# Shaping a nanobody against ribosomal protein bL9

The target, from large ribosomal subunit protein bL9: MEVILKEDIETLGHRGDIVKVADGYGRNYLLPKKLAMEATAANKAVIEQMKASAVRRSAKEKAEAEQLVAQLDAVALVFERKVGDHDHLFGSVTSSDIAQQLEQQGFHIDRRKVQLEEPLKQTGEFLIPVKLHREVTAHVKVTVKGEETAA

The starting nanobody: QVQLVESGGGLVQAGGSLRLSCAASGRTSDIVATGWFRQAPGKEREIVGAIMSPGDFTYYADSVRGRVTISRDYAQNTVYLQMNSLKPEDTAVYYCAAATPREPIKIDEPSSYAYWGQGTQVTVSS

Structure prediction before any mutation:
């Protein structure tokens, strides 16, 4: 029998997918547990309308993120930290530090979108990934330098 | 997959100029930085300079600052290294390298670059 999934099911597919299943599996498990619905013509038409709307929304979100990438490539963040031996910092630069400085420049970026698993612990120039959308990632230029008089 | 091919190396007299080319092919839209590195005999591979995408920000090592320029031709997927006022100490194999978006990139660190060309020899005679 054909069913439309109401939830993501790892063995079958994603929410909204039309899948063929064994009749007993559909009738005795998927439908009674409301994990799927019958793939009637009416239900298929509703799902196609929902899919079309979701595609438009995702494309709009992607386009907005792509415009933000252009703005972020003009941004250069500078952090000064105390340094020890071999350009290692006594402290660090974290994703929260980067997000905070982006906010000060008018960019409202969740710190979890800043792809920095380990804090920066060295001086240098870095490109830090910022995930703006599932398909769109910007790279922010980050300069970390010592607090000493470097000029 | 990204493939990088350097060209333009050769023999030049001190004070001369060379332009190296790095032609990229494959999934070039994944490249976020292209770096030029060099390795003299018995020495470690060191940064010469880099150019980032997008925005075309450039970085130059202090040892070559003022003598080199990195530029890009987007239509040909090619990055150029123009070297002027060449000195015998510039003699090395020059490598083009490309970084992709998966991890933070330290611009002067070779391990930040996922793809490498085979290198082109530059020899500066005194």
């Amino acid at each position: 029998m054909e069913v439309i999934l109401k939830e993501d099911i790892e063995t079958l597919g994603h929410r909204g997918d039309i899948v063929k299943v064994a009749d007993g599996y559909g009738r005795n498990y998927l439908l009674p547990k409301k994990l799927a619905m019958e793939a009637t013509a009416a239900n298929k038409a509703v799902i196609e309308q929902m899919k079309a709307s979701a595609v438009r929304r995702s494309a709009k979100e992607k386009a907005e993120a792509e415009q933000l990438v252009a703005q972020l490539d003009a941004v250069a963040l500078v952090f000064e930290r105390k340094v020890g031996d071999h350009d290692h910092l006594f402290g660090s630069v974290t994703s929260s530090d980067i997000a905070q400085q982006l906010e000060q420049q008018g960019f409202h970026i969740d710190r979890r979108k800043v792809q920095l698993e380990e804090p920066l612990k060295q001086t240098g120039e870095f490109l830090i990934p910022v995930k703006l959308h599932r398909e769109v990632t910007a790279h922010v230029k980050v300069t970390v330098k010592g607090e000493e008089t470097a000029a | 997959q990204v493939q990088l091919v350097e060209s333009g190396g050769g023999l030049v007299q001190a004070g001369g100029s060379l332009r190296l080319s790095c032609a990229a092919s494959g999934r070039t839209s994944d490249i976020v930085a292209t770096g030029w590195f060099r390795q003299a005999p018995g020495k470690e591979r060191e940064i010469v300079g880099a150019i980032m995408s997008p925005g075309d920000f450039t970085y130059y090592a202090d040892s070559v600052r003022g003598r080199v320029t990195i530029s890009r031709d987007y239509a040909q997927n090619t990055v150029y290294l123009q070297m002027n006022s060449l000195k015998p100490e510039d003699t090395a194999v020059y490598y083009c390298a490309a970084a992709t978006p998966r991890e933070p990139i330290k611009i002067d660190e070779p391990s930040s670059y996922a793809y490498w060309g085979q290198g082109t020899q530059v020899t500066v005679s005194s």

The site centres on target strand residues Glu125 to Pro129, with nearby loops, His139, Lys141 and helical Asp73. The nanobody's CDR3 pairs backbone to backbone with Glu125 and Leu127, while CDR1 and CDR2 pack alongside. Numbering is sequential along each chain, not by an antibody scheme.

However plausible, all structures and binding effects here are computed, not measured. Each candidate changes the template, the best nanobody so far, and is compared with it.

## Candidate 1

Problem: Arginines in place of Pro104 and Lys106 accompany leucine in place of Ile107. These CDR3 residues touch target Leu116/Ile128, Gln122/Phe126 and Glu125, respectively. Is predicted binding enhanced?

Solution: No, it is greatly reduced. No reliable pose emerges, and the changes' effects cannot be separated.

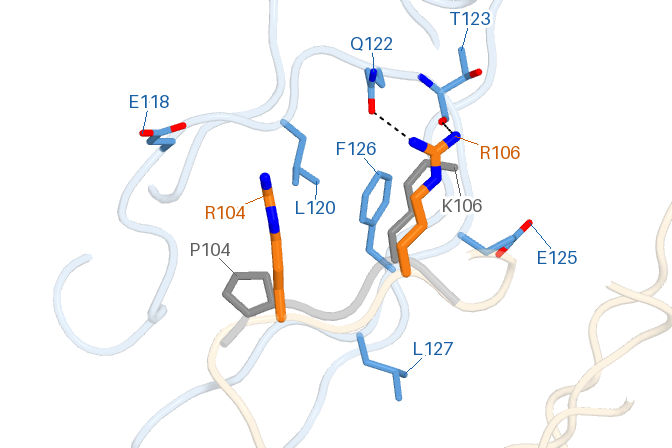
Arginines at 104 and 106 near target Gln122 and Phe126, with old side chains gray, new ones orange and target residues blue. Only one of the repeated predictions is pictured each time, with dashes for its possible hydrogen bonds; some don't hold up in repeat predictions, and the text doesn't count them.

## Candidate 2

Problem: Isoleucine replaces Glu103, which grazes target Pro129; asparagine replaces Pro104, against target Leu116 and Ile128; aspartate replaces Ile105, paired with target Leu127. Does modelled affinity stay intact?

Solution: No, it drops steeply, and placement becomes uncertain. Polar groups probably suit this greasy surface poorly.

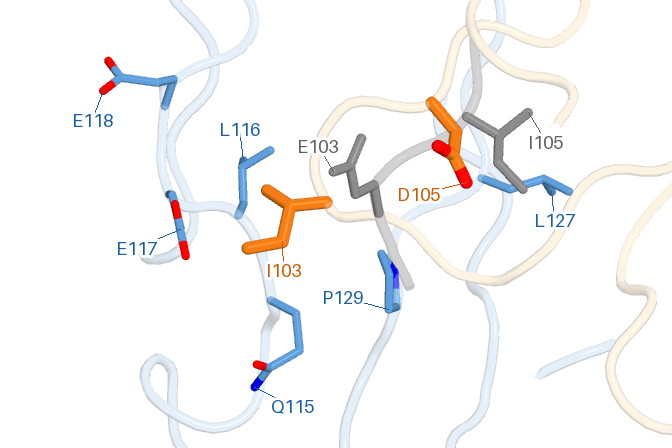
Ile103 and Asp105, laid onto the template's pose, near target Leu127 and Pro129.

## Candidate 3

Problem: Lys106 rests against target Gln122 and Phe126. With only arginine in its place, is the prediction better, worse or a tie?

Solution: Worse. Although the charge is preserved, no dependable pose remains to show why.

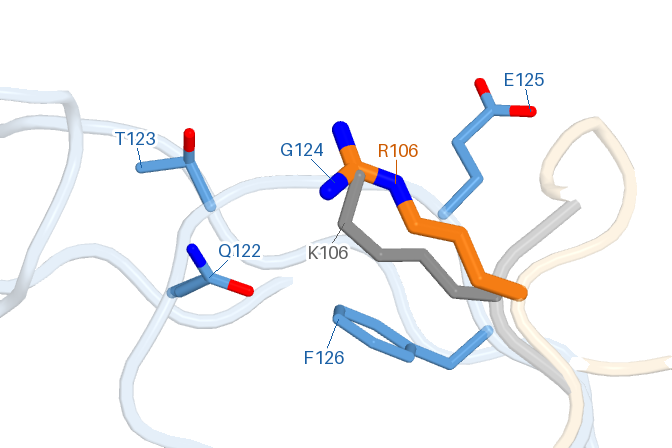
Arginine in place of Lys106, near target Gln122 and Phe126.

## Candidate 4

Problem: Histidine replaces CDR2's Phe57, against target Lys141; glycine replaces CDR3's Arg102, which lacks steady contacts; arginine replaces Lys106, beside target Gln122 and Phe126. Could you tell me whether predicted binding improves?

Solution: Yes, and this becomes the template. His57 keeps the packing and hydrogen-bonds to target Ala74's backbone. Arg106 keeps its packing too, and hydrogen-bonds to target Gln122 and Thr123's backbone. Gly102 brushes target Pro129 and His139, and the nanobody's Pro101 now meets His139. Since arginine alone fared worse, it apparently needs one or both companions.

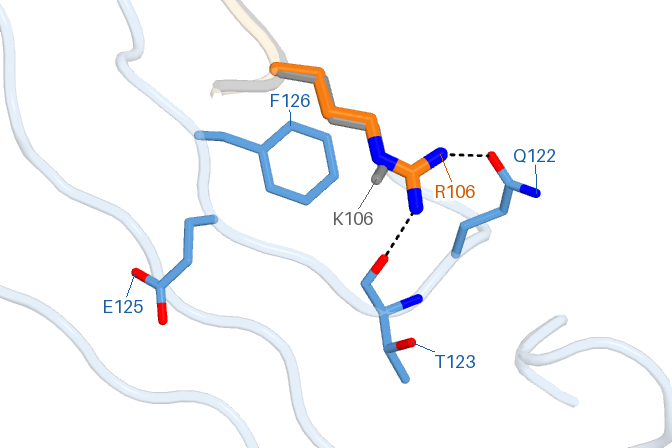
Arginine in place of Lys106, with target Gln122, Thr123 and Phe126.

## Candidate 5

Problem: Pro104 now lies against target Leu116 and Pro129. Does arginine in its place enhance computed binding?

Solution: No, it sharply reduces it, leaving no trustworthy pose. A long, charged side chain probably fits this hydrophobic patch badly.

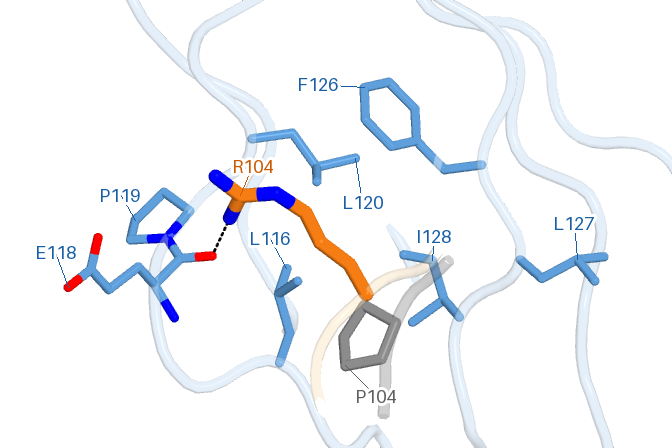
Arginine in place of Pro104, near target Leu116, Phe126 and Ile128.

## Candidate 6

Problem: Gly102 only skims target Pro129 and His139. Does glutamate in its place leave predicted affinity intact?

Solution: No, affinity drops. Glu102 grazes target Pro129 and Lys131 without forming a salt bridge, and the nanobody's Pro101 trades packing on target His139 for a hydrogen bond from its backbone. The loop may benefit from glycine's flexibility.

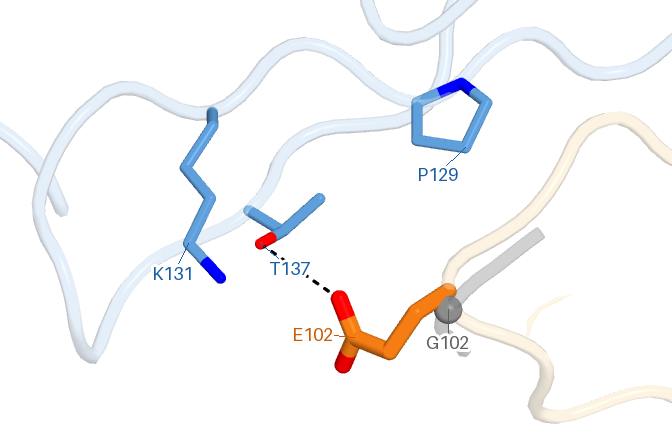
Glutamate in place of Gly102, near target Pro129 and Lys131.

## Candidate 7

Problem: Aspartate replaces His57 (touching target Ala74 and Lys141), isoleucine replaces Pro104 (target Leu116 and Pro129), and lysine replaces Arg106 (target Gln122, Thr123 and Phe126). Which tag fits the prediction: better, worse or tie?

Solution: Tie, so the template stays. Asp57 forms a salt bridge with target Lys141, Ile104 packs against target Leu116 and Ile128, and Lys106 keeps only target Phe126. The salt bridge may offset the lost hydrogen bonds.

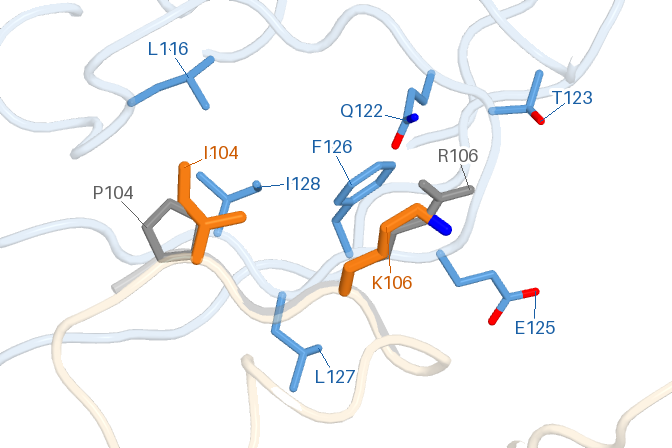
Ile104 and Lys106, with target Leu116, Phe126 and Ile128.

## Candidate 8

Problem: CDR2's Met52 touches target Leu127 and Lys141. Does serine in its place improve on the template's modelled binding?

Solution: Yes, and serine is carried forward. It touches only target Leu127. The nanobody's His57 gains a hydrogen bond to target Val75's backbone, while Pro101 loses its packing on target His139. A smaller side chain may let CDR2 settle closer.

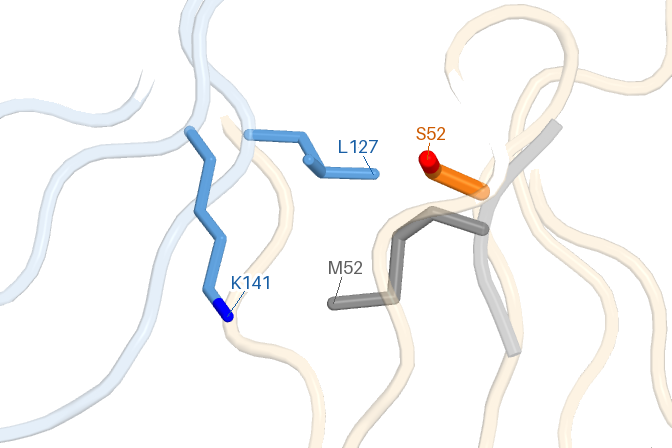
Serine in place of Met52, with target Leu127 and Lys141.

## Candidate 9

Problem: CDR2's Pro54 leans on target Asp73. Is tyrosine in its place expected to enhance binding?

Solution: No, binding is expected to weaken. Tyrosine meets the same residue and gains no partner, perhaps sacrificing proline's rigidity for nothing.

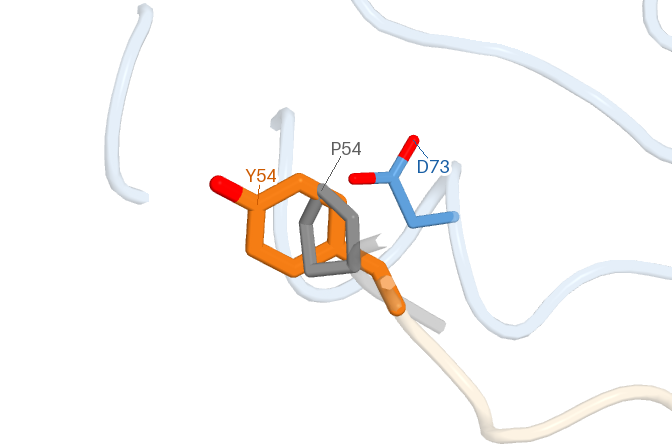
Tyrosine in place of Pro54, beside target Asp73.

## Candidate 10

Problem: Arg106 hydrogen-bonds to target Gln122 and Thr123 and lies against Phe126. Does computed affinity hold with leucine in its place?

Solution: No, it falls heavily, and the pose becomes unreliable. Leucine's side chain cannot donate those hydrogen bonds, a likely cause.

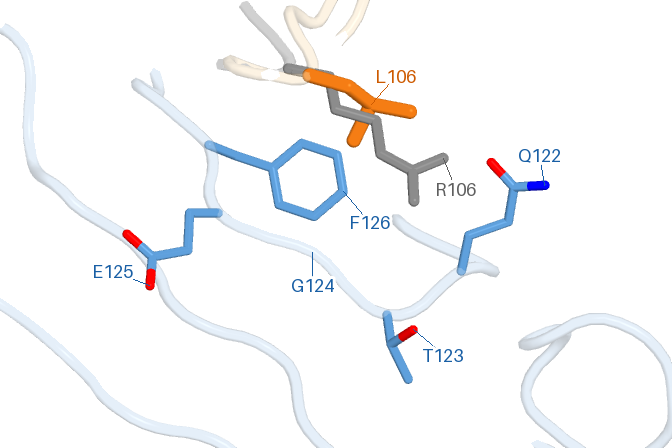
Leucine in place of Arg106, laid onto the template's pose, near target Gln122 and Thr123.

## Candidate 11

Problem: Ile107 pairs with target Glu125's backbone and packs against Glu125 and Leu127. Is leucine in its place predicted to be better, worse or a tie?

Solution: Better, and leucine joins the template. The contacts are unchanged and do not explain the gain; its different branching may fit more comfortably.

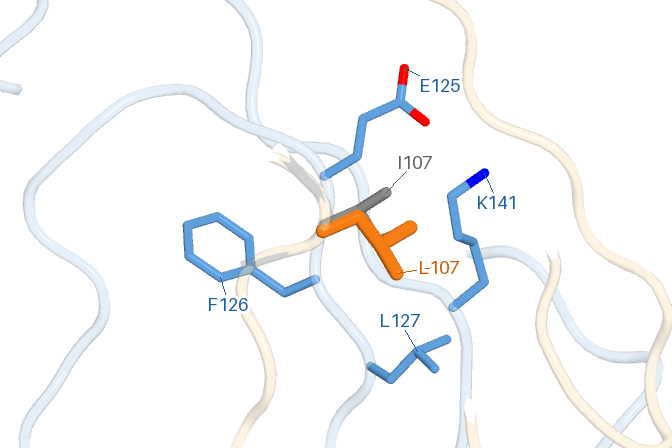
Leucine in place of Ile107, with target Glu125 and Leu127.

## Candidate 12

Problem: CDR2's Tyr59 rests on target Glu125. With tryptophan in its place, has predicted binding improved?

Solution: No, it has declined. Tryptophan keeps the packing and adds a hydrogen bond to target Glu125, so contacts do not account for the loss. Its bulk may be awkward here.

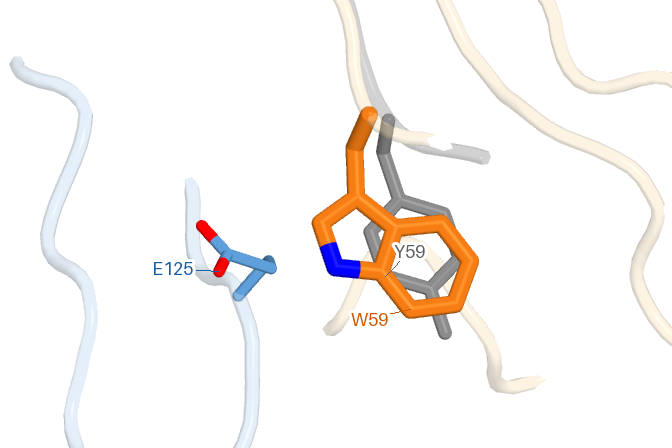
Tryptophan in place of Tyr59, beside target Glu125.

## Candidate 13

Problem: Phenylalanines replace Pro104 (on target Leu116, Ile128 and Pro129) and Ile105 (paired with target Leu127), while isoleucine replaces Leu107 (paired with target Glu125). Is modelled binding enhanced?

Solution: No, it is much reduced, with no credible pose. Two aromatic rings may crowd the strand pairing, though reverting 107 could contribute.

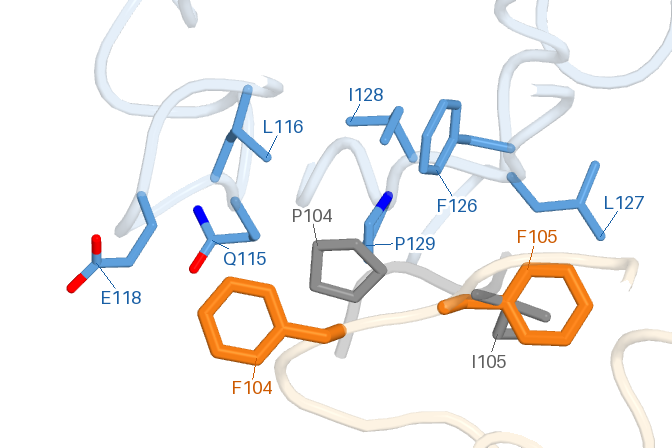
Phe104 and Phe105, laid onto the template's pose, near target Leu116, Leu127 and Ile128.

## Candidate 14

Problem: In CDR2, methionine replaces Pro54 and glutamine replaces Gly55, which respectively pack against and graze target Asp73. Phenylalanine replaces Tyr59, on target Glu125. Is predicted affinity preserved?

Solution: No, it drops. Met54 touches target Asp73 and His139; Gln55 touches target Asp73 and Ala74 and hydrogen-bonds to Ala70's backbone; Phe59 stays on target Glu125. However, Ser52 loses target Leu127 and His57 loses its bond to target Val75, suggesting that the loop shifts.

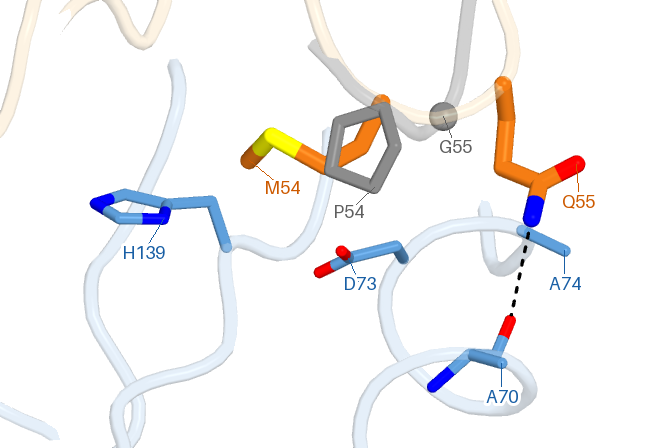
Met54 and Gln55, with target Ala70, Asp73 and His139.

## Candidate 15

Problem: Arg106 engages target Gln122, Thr123 and Phe126. How would you tag the prediction for glutamate in its place: better, worse or tie?

Solution: Worse, by a wide margin, with no settled pose. Glutamate cannot replace arginine's hydrogen-bond donors and may be repelled by target Glu125.

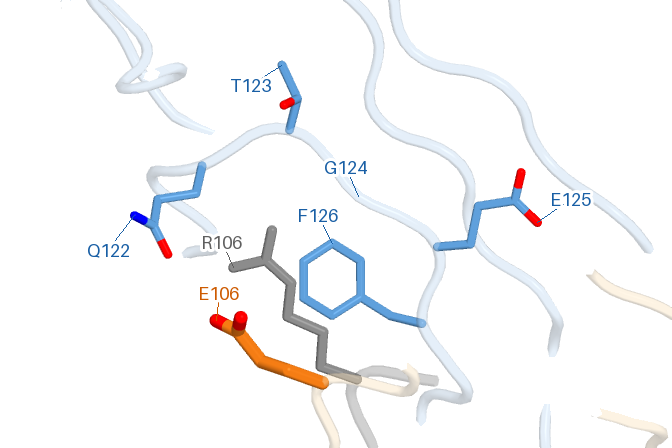
Glutamate in place of Arg106, laid onto the template's pose, near target Gln122 and Glu125.

## Candidate 16

Problem: Pro104 nestles against target Leu116, Ile128 and Pro129. Could you say whether leucine in its place improves computed binding?

Solution: No, binding declines. Leucine contacts target Leu120 and Phe126 instead, suggesting that shape matters here as well as hydrophobicity.

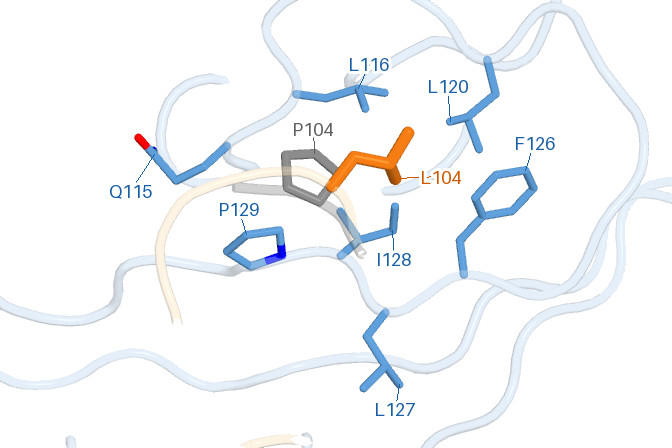
Leucine in place of Pro104, with target Leu116, Leu120 and Phe126.

## The resulting design

Candidate 11 is the best overall, carrying Ser52, His57, Gly102, Arg106 and Leu107. It is predicted to bind far better than the start, with a confidently modelled interface.

Its sequence: QVQLVESGGGLVQAGGSLRLSCAASGRTSDIVATGWFRQAPGKEREIVGAISSPGDHTYYADSVRGRVTISRDYAQNTVYLQMNSLKPEDTAVYYCAAATPGEPIRLDEPSSYAYWGQGTQVTVSS

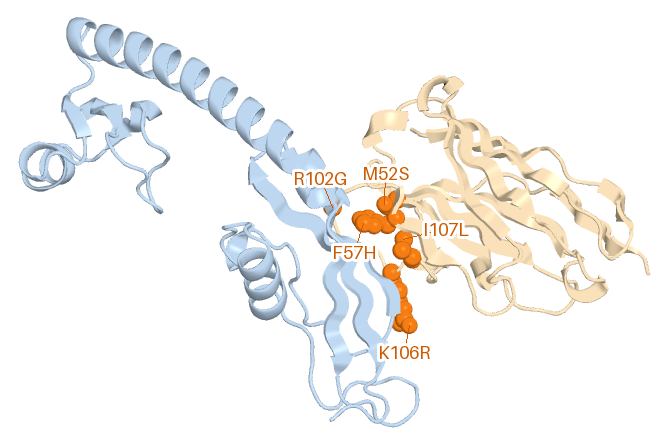
The final complex, with the target pale blue, the nanobody pale orange and changed side chains as orange spheres.

## What does this target want?

The predictions favor a CDR3 paired with the target's strand through aliphatic Ile105 and Leu107, with compact Pro104 against target Leu116, Ile128 and Pro129. Alongside Gly102 and His57, they favor Arg106, donating hydrogen bonds to target Gln122 and Thr123.

In CDR2, they favor small Ser52, Pro54 on target Asp73, Tyr59 on target Glu125, and His57, which finally hydrogen-bonds to the backbone of target Asp73 and Val75. CDR1's Val32 rests on target His139 but is never varied.

They disfavor arginine or leucine at 104, leucine or glutamate at 106, glutamate at 102, and larger rings at 54 and 59. Polar or aromatic pairs at 104 and 105 also look unfavorable, though they are tried only with other changes.